Designing a minibinder for a SWIM-type domain protein

A tryptophan, with its broad, flat ring, sits in a helix of the target, close to several lysines. The target is a SWIM-type domain-containing protein from Methanosarcinaceae, possibly just one domain of it, and the binder is an 82-residue helical miniprotein. Every structure and binding effect described here is a computer prediction, not a measurement.

Target sequence: MPSESKDADPFKELRWSDLQDWAGGKATAKGMKYQDEERVKEIKRTPEDSLIARVQGTKTYFTEVSLENGELSSTCTCPVEHDCKHGVATVLEYLELVEQGEEVLVAAEGDPLILMARQGPALKDGETRDSHQVFRTELKESLEQMEKEELIDLLMNLSDRDSLLSRHLRDMLNLASGDTEGTVGDIYTELEEL

Starting binder: FRFRRLFNSGNYDEFFREMAKFMENVFEEMKREGEDEEDLREIEELIKRFMQLMQKYPGEEGFKEAEKIMKEFMDIVDDDDD

Here is the predicted structure of the unmutated complex.
Amino acid sequence: MPSESKDADPFKELRWSDLQDWAGGKATAKGMKYQDEERVKEIKRTPEDSLIARVQGTKTYFTEVSLENGELSSTCTCPVEHDCKHGVATVLEYLELVEQGEEVLVAAEGDPLILMARQGPALKDGETRDSHQVFRTELKESLEQMEKEELIDLLMNLSDRDSLLSRHLRDMLNLASGDTEGTVGDIYTELEEL
Amino acid sequence: FRFRRLFNSGNYDEFFREMAKFMENVFEEMKREGEDEEDLREIEELIKRFMQLMQKYPGEEGFKEAEKIMKEFMDIVDDDDD
């Protein structure tokens, strides 16, 4: 029998009861309003058939929604962290785009949206040594798959938000005397030690 | 438009029934959590209007008014912060 896994889309079979069973009635209603207000700013599918999205609330949040064996789950950079209204909004946005016949792209390896959605919580109290090592391994693998231009963009964005990183980069530039090849190599080495 | 896809399991009648059940489930959840009595009354009134709409205009004629009711419903539920 021919495989139709790539064209099969279990999200299309979701009903309102599925969303309520997953996230609860109130979060489902709040997600409806979020999607209606066009707060889902960017949405893609992943190679694992999950959805990832950038959702604008009080802050910008990054959400990943998975549907495995009919069971919804989500993670998000918001304070709720799991199964939140941002996840509901993401599902609703996806379903609206599909109904409109619009294409929802599959994120390429190293896509910044994947990195942001899977960056993990900054939970200092909940972090273990094992989870930290898993994070570092996954981060290294993701960075190794990124193109040079994407790495440069990532570094620029991080330096804008982190004064210590900015200072390190400035110091490296002063030492390099304008040699861009050496500068790029030094920056990459610094990232690996983070 | 945003809920039309999820409730398309048959026809407009089923869509309205599922949406009404959704609103009733949220109402019961808010009641169990001890939400403000004024908000509960407003939600209950919206549910009654929605049920009456289903009886009078069970097809596409009622869809526009149903969207208005749902928007009012969502506004009441979304009084919380982010």

That tryptophan is the target's Trp16. The binder meets the site with its N-terminal loop, its first and third helices and an acidic tail. Each design makes swaps in the baseline, the best binder so far.

What happens when the starting binder takes F22N, E29Y and V77D? It ranks far worse. The binder's Phe22, in the first helix, lies against the target's Gln20, Gly25, Thr28, Ala29 and Met32. Its Glu29 hydrogen-bonds to the backbone of target Gly25 and Lys26, and its Val77, in the third helix, touches target Ala29 and Lys30. The variant has no reliable pose. Losing nonpolar surface and an acid near a lysine plausibly hurts, but no single swap can be blamed.

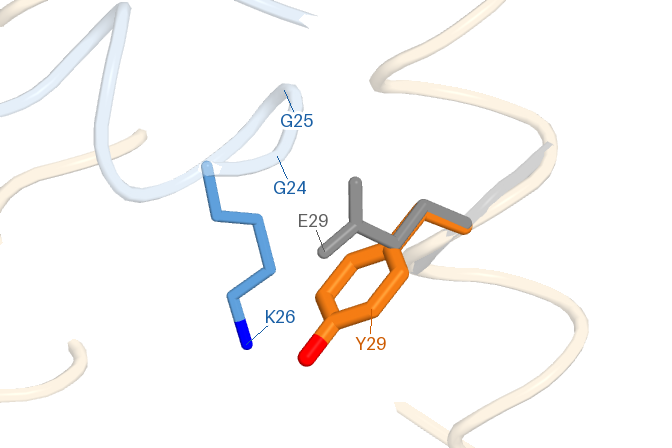
E29Y near target Gly24, Gly25 and Lys26, with the variant overlaid on the earlier pose; in close-ups the old side chain is gray, the new one orange and the target blue. Each close-up shows one of several predicted models, with close polar atoms joined by dashes; the text follows the consensus of the predictions, so the two can differ.

How does E33D, in the first helix, fare alone? It outperforms the start in silico and becomes the baseline. Both the binder's old Glu33 and its new Asp33 form a salt bridge with target Lys26. The contact itself doesn't explain the gain, though the shorter acid may hold its charge in place with less flexibility to give up.

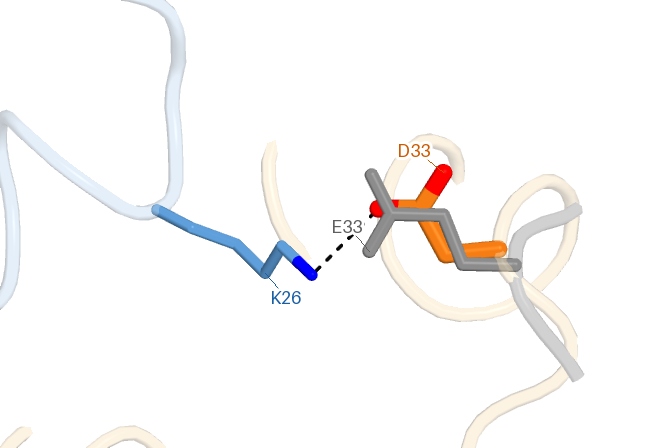
E33D beside target Lys26.

What about L6I with V26A? The pair ranks worse and is dropped. In the binder's N-terminal loop, Leu6 reaches the target's Trp16, Leu92 and Leu95, whereas Ile6 touches only Trp16. In the first helix, Ala26 meets target Gly25 as valine does, but with less surface. Either loss could matter, and a new contact between binder Phe1 and target Met32 does not compensate.

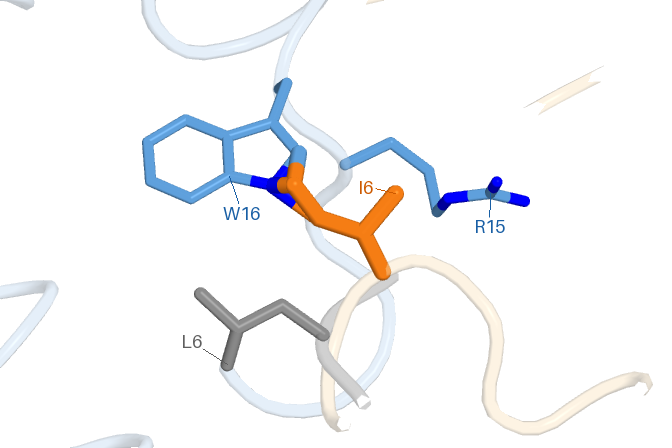
L6I near target Arg15 and Trp16, with the old binder overlaid on the new pose.

Does D82Q, at the tip of the tail, make a difference? The design ranks about level with the baseline, which stays. The binder's Asp82 forms a salt bridge with target Lys85, while Gln82 instead uses its backbone to hydrogen-bond with target Tyr34. A chain end may be mobile enough to trade polar partners at little cost.

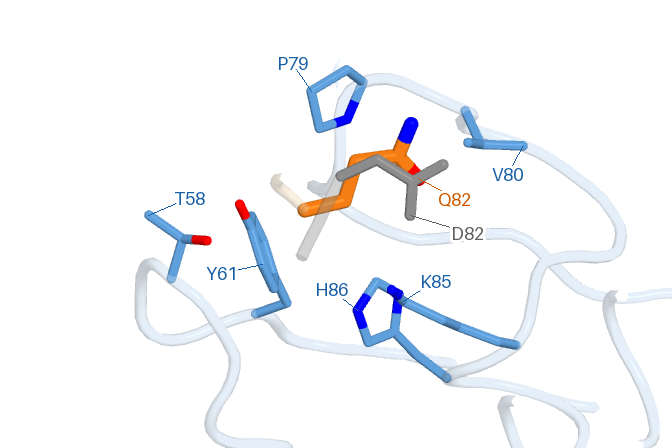
D82Q with target Thr58, Tyr61, Pro79, Val80, Lys85 and His86.

Where do R5A, F7A and V26F leave the binder? It underperforms in silico, and the swaps are discarded. The binder's Ala5 still touches target Glu99, but Ala7 loses the phenylalanine's contact with Trp16. The bulky Phe26 reaches target Lys26 as well as Gly25, while the binder's Glu29 and Met30 lose contacts with that lysine, which suggests crowding. The binder's Phe1 and Arg2 find new partners, apparently too little to offset these losses.

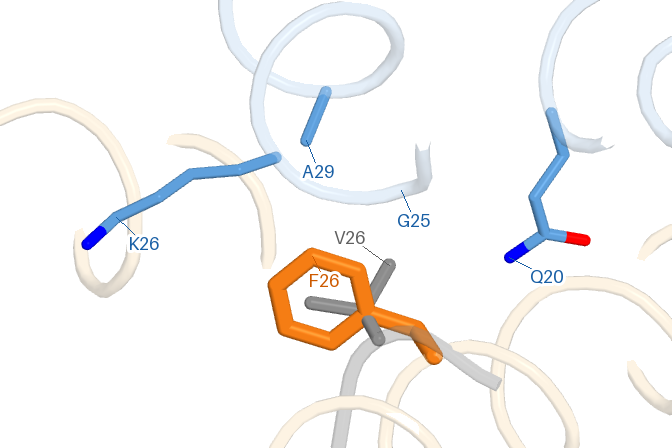
V26F with target Gln20, Gly25, Lys26 and Ala29.

And V26M by itself? This design ranks far worse, and no dependable pose emerges. The binder's Val26 rests on target Gly25, which has no side chain, so the fit is against backbone. With alanine and phenylalanine also appearing in poorer designs, the likely lesson is that a compact, branched side chain suits this spot. Valine stays.

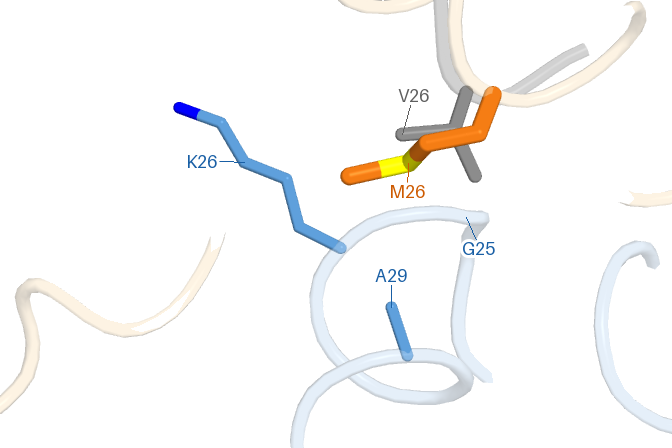
V26M near target Gly25, Lys26 and Ala29.

What comes of pairing L6I with E35D? The result ranks better, and both swaps enter the baseline. The binder's Ile6 now lies against target Leu95 and Glu96, leaving Trp16 and Leu92, and its Phe7 picks up target Arg15. In the loop after the first helix, Asp35 keeps the glutamate's salt bridge to target Lys26. This echoes the earlier shortening of an acid, but neither swap is tested alone. Since L6I also appears in a poorer design, its effect may depend on its company.

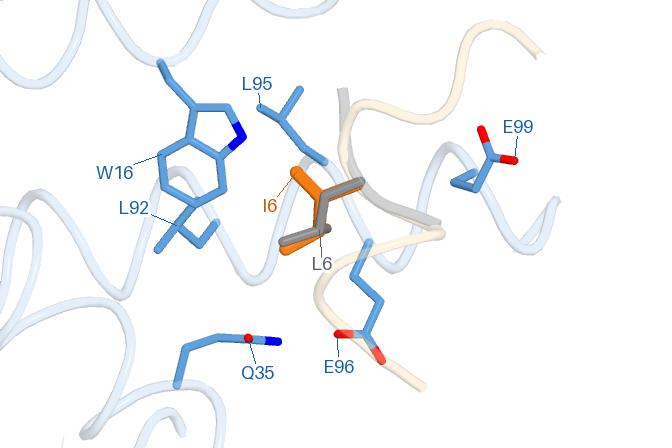
L6I with target Trp16, Gln35, Leu92, Leu95, Glu96 and Glu99.

How do E18K, D33E and D75Q work out together? They rank worse, so none is kept. In the first helix, Glu18 pairs with target Arg15, whereas Lys18 brings a like charge and finds no stable partner. In the third, Gln75 only grazes target Lys33 and Glu37, giving up the aspartate's salt bridge to that lysine. Binder Glu33 still pairs with target Lys26, but undoes an earlier gain. Each could contribute, despite new bonds made by the N-terminal loop.

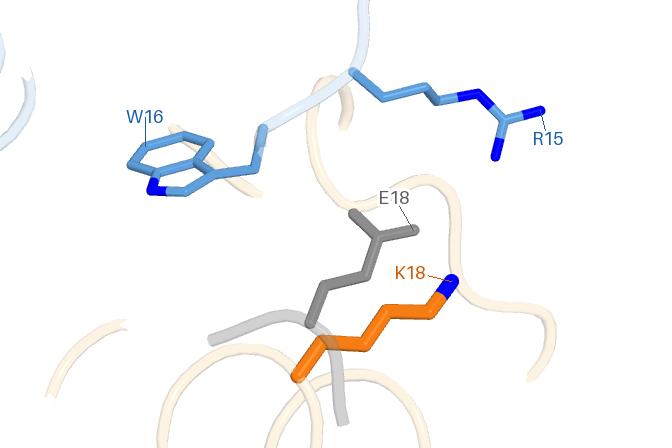
E18K near target Arg15 and Trp16.

What is the effect of F1S with M74F? The design underperforms the baseline in silico and is set aside. Neither phenylalanine nor serine at the binder's first position holds a lasting contact. In the third helix, Met74 lies on target Met32 and Lys33, while Phe74 shifts to Ala29 and Met32. Elsewhere, binder Ile6 loses target Leu95, and binder Phe7 and Glu14 lose target Arg15, hinting that the N-terminal region has moved.

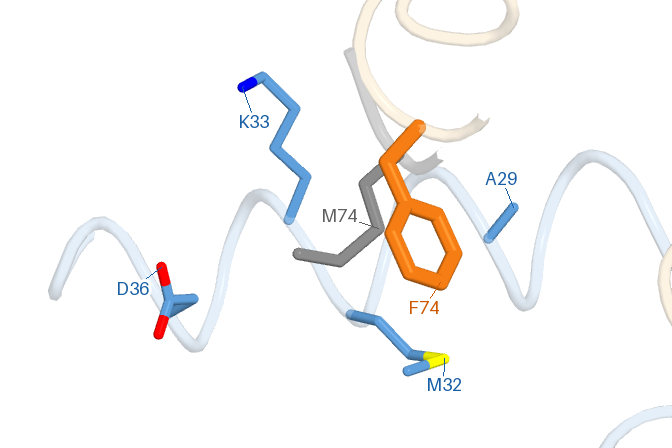
M74F with target Ala29, Met32, Lys33 and Asp36.

Suppose M74F comes with E18Q and K71R instead? This combination outperforms the baseline in silico and replaces it. The binder's Phe74 now spans target Ala29, Met32 and Lys33, a surface well suited to a flat ring. Its Gln18 trades the salt bridge with target Arg15 for packing and a hydrogen bond with Trp16. In the third helix, Arg71 keeps the lysine's salt bridge to target Asp36. Broader coverage may explain the gain, but the credit belongs to the set.

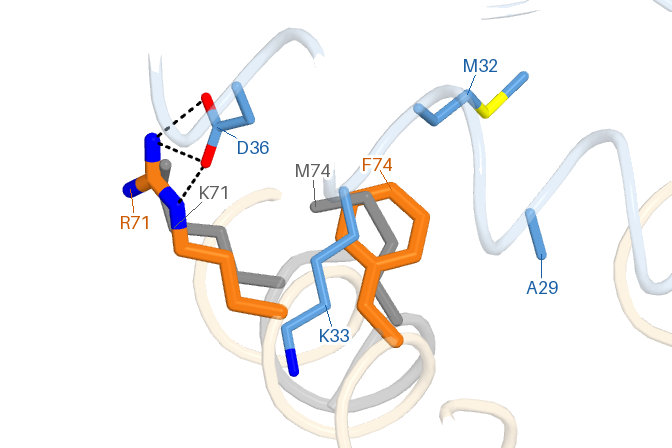
M74F and K71R with target Ala29, Met32, Lys33 and Asp36.

How does the binder respond to F1S, R5H and A20L? It ranks far worse, leaving the baseline unchanged. The binder's Arg5 hydrogen-bonds to the backbone of target Lys12, while the shorter His5 merely brushes target Glu99. Binder Arg2 also loses its packing against target Glu96. Binder positions 1 and 20, the latter in the first helix, make no persistent contact before or after, so any effect of theirs is probably indirect.

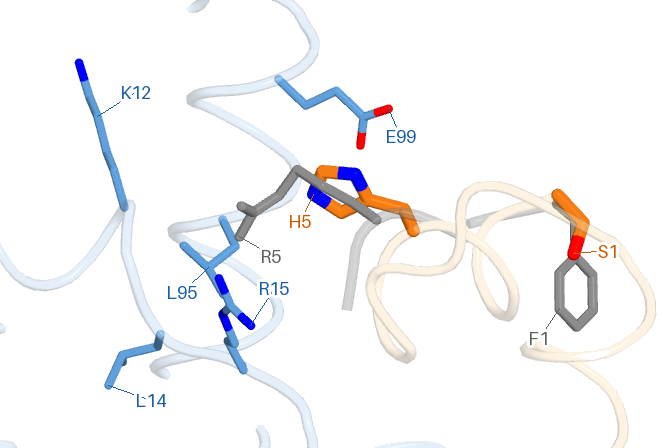
R5H and F1S with target Lys12, Leu14, Arg15, Leu95 and Glu99.

What do M51K, D81S and D82Q change? The ranking is essentially unmoved, and the baseline stays. Binder position 51, in the second helix, is off the interface with either residue. In the tail, Asp81 barely reaches target Lys85, whereas Ser81 bonds through its backbone to target Thr58. Binder Gln82 keeps hydrogen bonds to target Tyr34 and Thr58, now through its backbone, but loses Tyr61. The tail again seems tolerant.

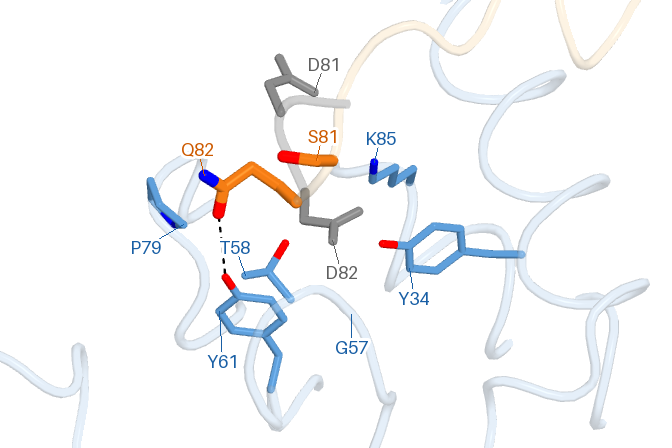
D82Q and D81S with target Tyr34, Gly57, Thr58, Tyr61, Pro79 and Lys85.

What does F1S do alone? It ranks far worse, so the binder keeps Phe1. Neither residue has a consistent target contact, and the only other change is that binder Asp81 touches target Thr58. The contacts don't explain the drop. The ring may help organize the N-terminal loop, and its loss could account for much of the decline in the earlier designs containing F1S.

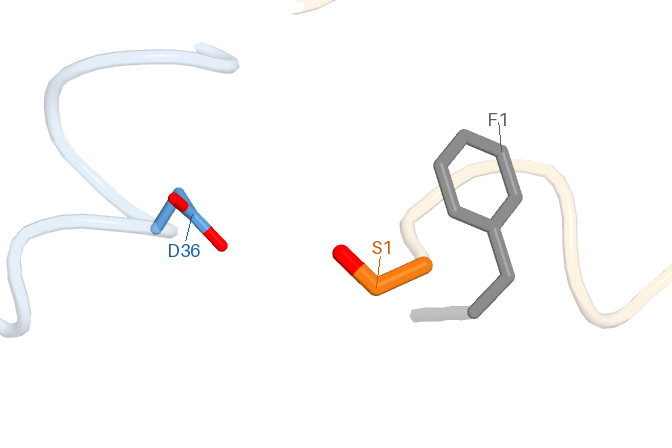
F1S near target Asp36.

How do F3I, I6L and N25Q compare with the baseline? They underperform it by a wide margin in silico and are dropped. The binder's Phe3 covers target Met32 and Asp36, a contact Ile3 fails to keep. In the baseline, binder Ile6 now packs against target Arg15, Trp16 and Leu92 and shares a backbone hydrogen bond with Trp16, while Leu6 retains only the Trp16 packing. In the first helix, Gln25 loses the asparagine's hydrogen bond to target Gln20. These losses seem to outweigh a new salt bridge from binder Arg5 to target Glu99.

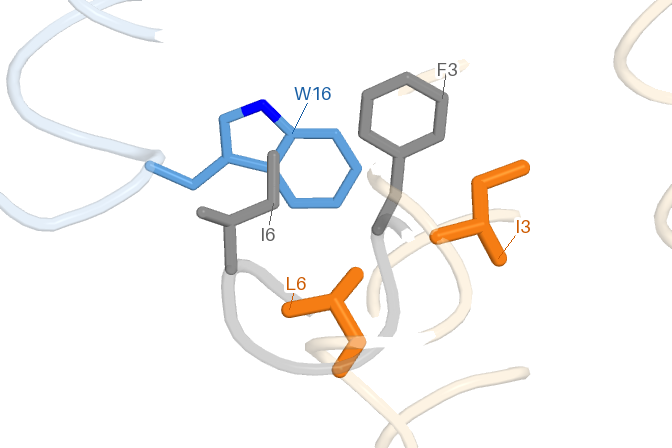
I6L and F3I near target Trp16, with the old binder overlaid on the new pose.

What follows from K21Q, N25T and R71K? The design ranks about the same, and the baseline holds. In the binder's first helix, Gln21 lies against target Trp16 as the lysine does, and Thr25 still touches target Gln20, without the hydrogen bond. Binder Lys71 preserves the salt bridge to target Asp36. Unless opposing effects cancel, that hydrogen bond is dispensable and either basic residue serves at position 71.

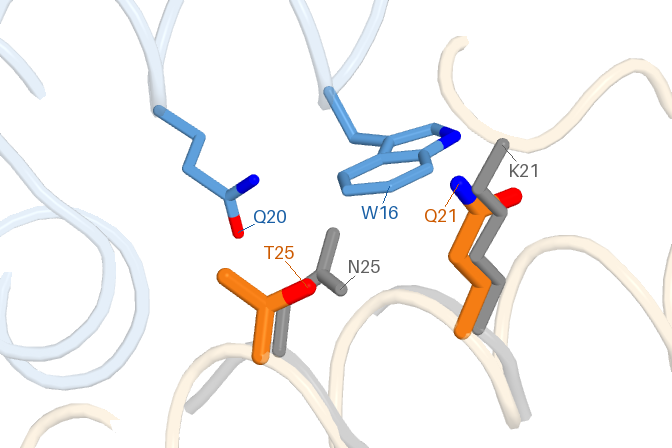
N25T and K21Q with target Trp16 and Gln20.

And if F1S is combined with only R5H? The pair ranks far worse and is not kept. Binder His5 packs against target Glu96 and Glu99 in place of the arginine's hydrogen bond to the backbone of target Lys12, and Ser1 stays without a regular partner. Because F1S alone produces a large drop, this says little about histidine, except that it offers no rescue.

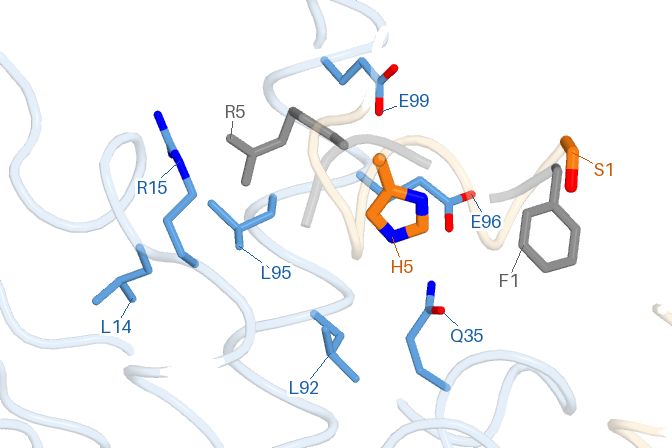
R5H and F1S with target Leu14, Arg15, Gln35, Leu92, Leu95, Glu96 and Glu99.

The best design overall carries L6I, E18Q, E33D, E35D, K71R and M74F. It ranks far better than the start, and its interface is predicted with confidence.

Final binder: FRFRRIFNSGNYDEFFRQMAKFMENVFEEMKRDGDDEEDLREIEELIKRFMQLMQKYPGEEGFKEAEKIMREFFDIVDDDDD

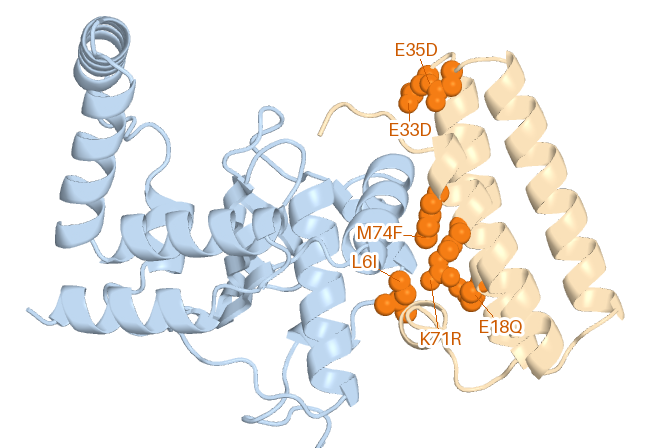
The whole final complex, with the target pale blue, the binder pale orange and side chains that differ from the start as orange spheres.

So what does this target want? The predictions favor nonpolar cover over its Trp16, Ala29 and Met32, supplied by binder Phe3, Ile6, Phe7, Phe22 and Phe74, with Gln18 hydrogen-bonding to the tryptophan. Several of these roles rest on contacts and combined swaps only. Against the target's Gly25, they favor a compact valine at binder position 26.

Around that core, the predictions favor complementary charges: binder Glu29, Asp33 and Asp35 by target Lys26, binder Asp75 and Asp78 by target Lys33, and arginine or lysine at binder position 71 facing target Asp36. The clearest single gain comes from the shorter acid at binder position 33, while the last two tail residues tolerate polar replacements.

The predictions argue against a long or bulky side chain at binder position 26 and, less firmly, against stripping rings from the core or putting a positive charge opposite target Arg15. They also favor keeping binder Phe1, whose replacement with serine is costly even though it makes no lasting contact with the target in the best design.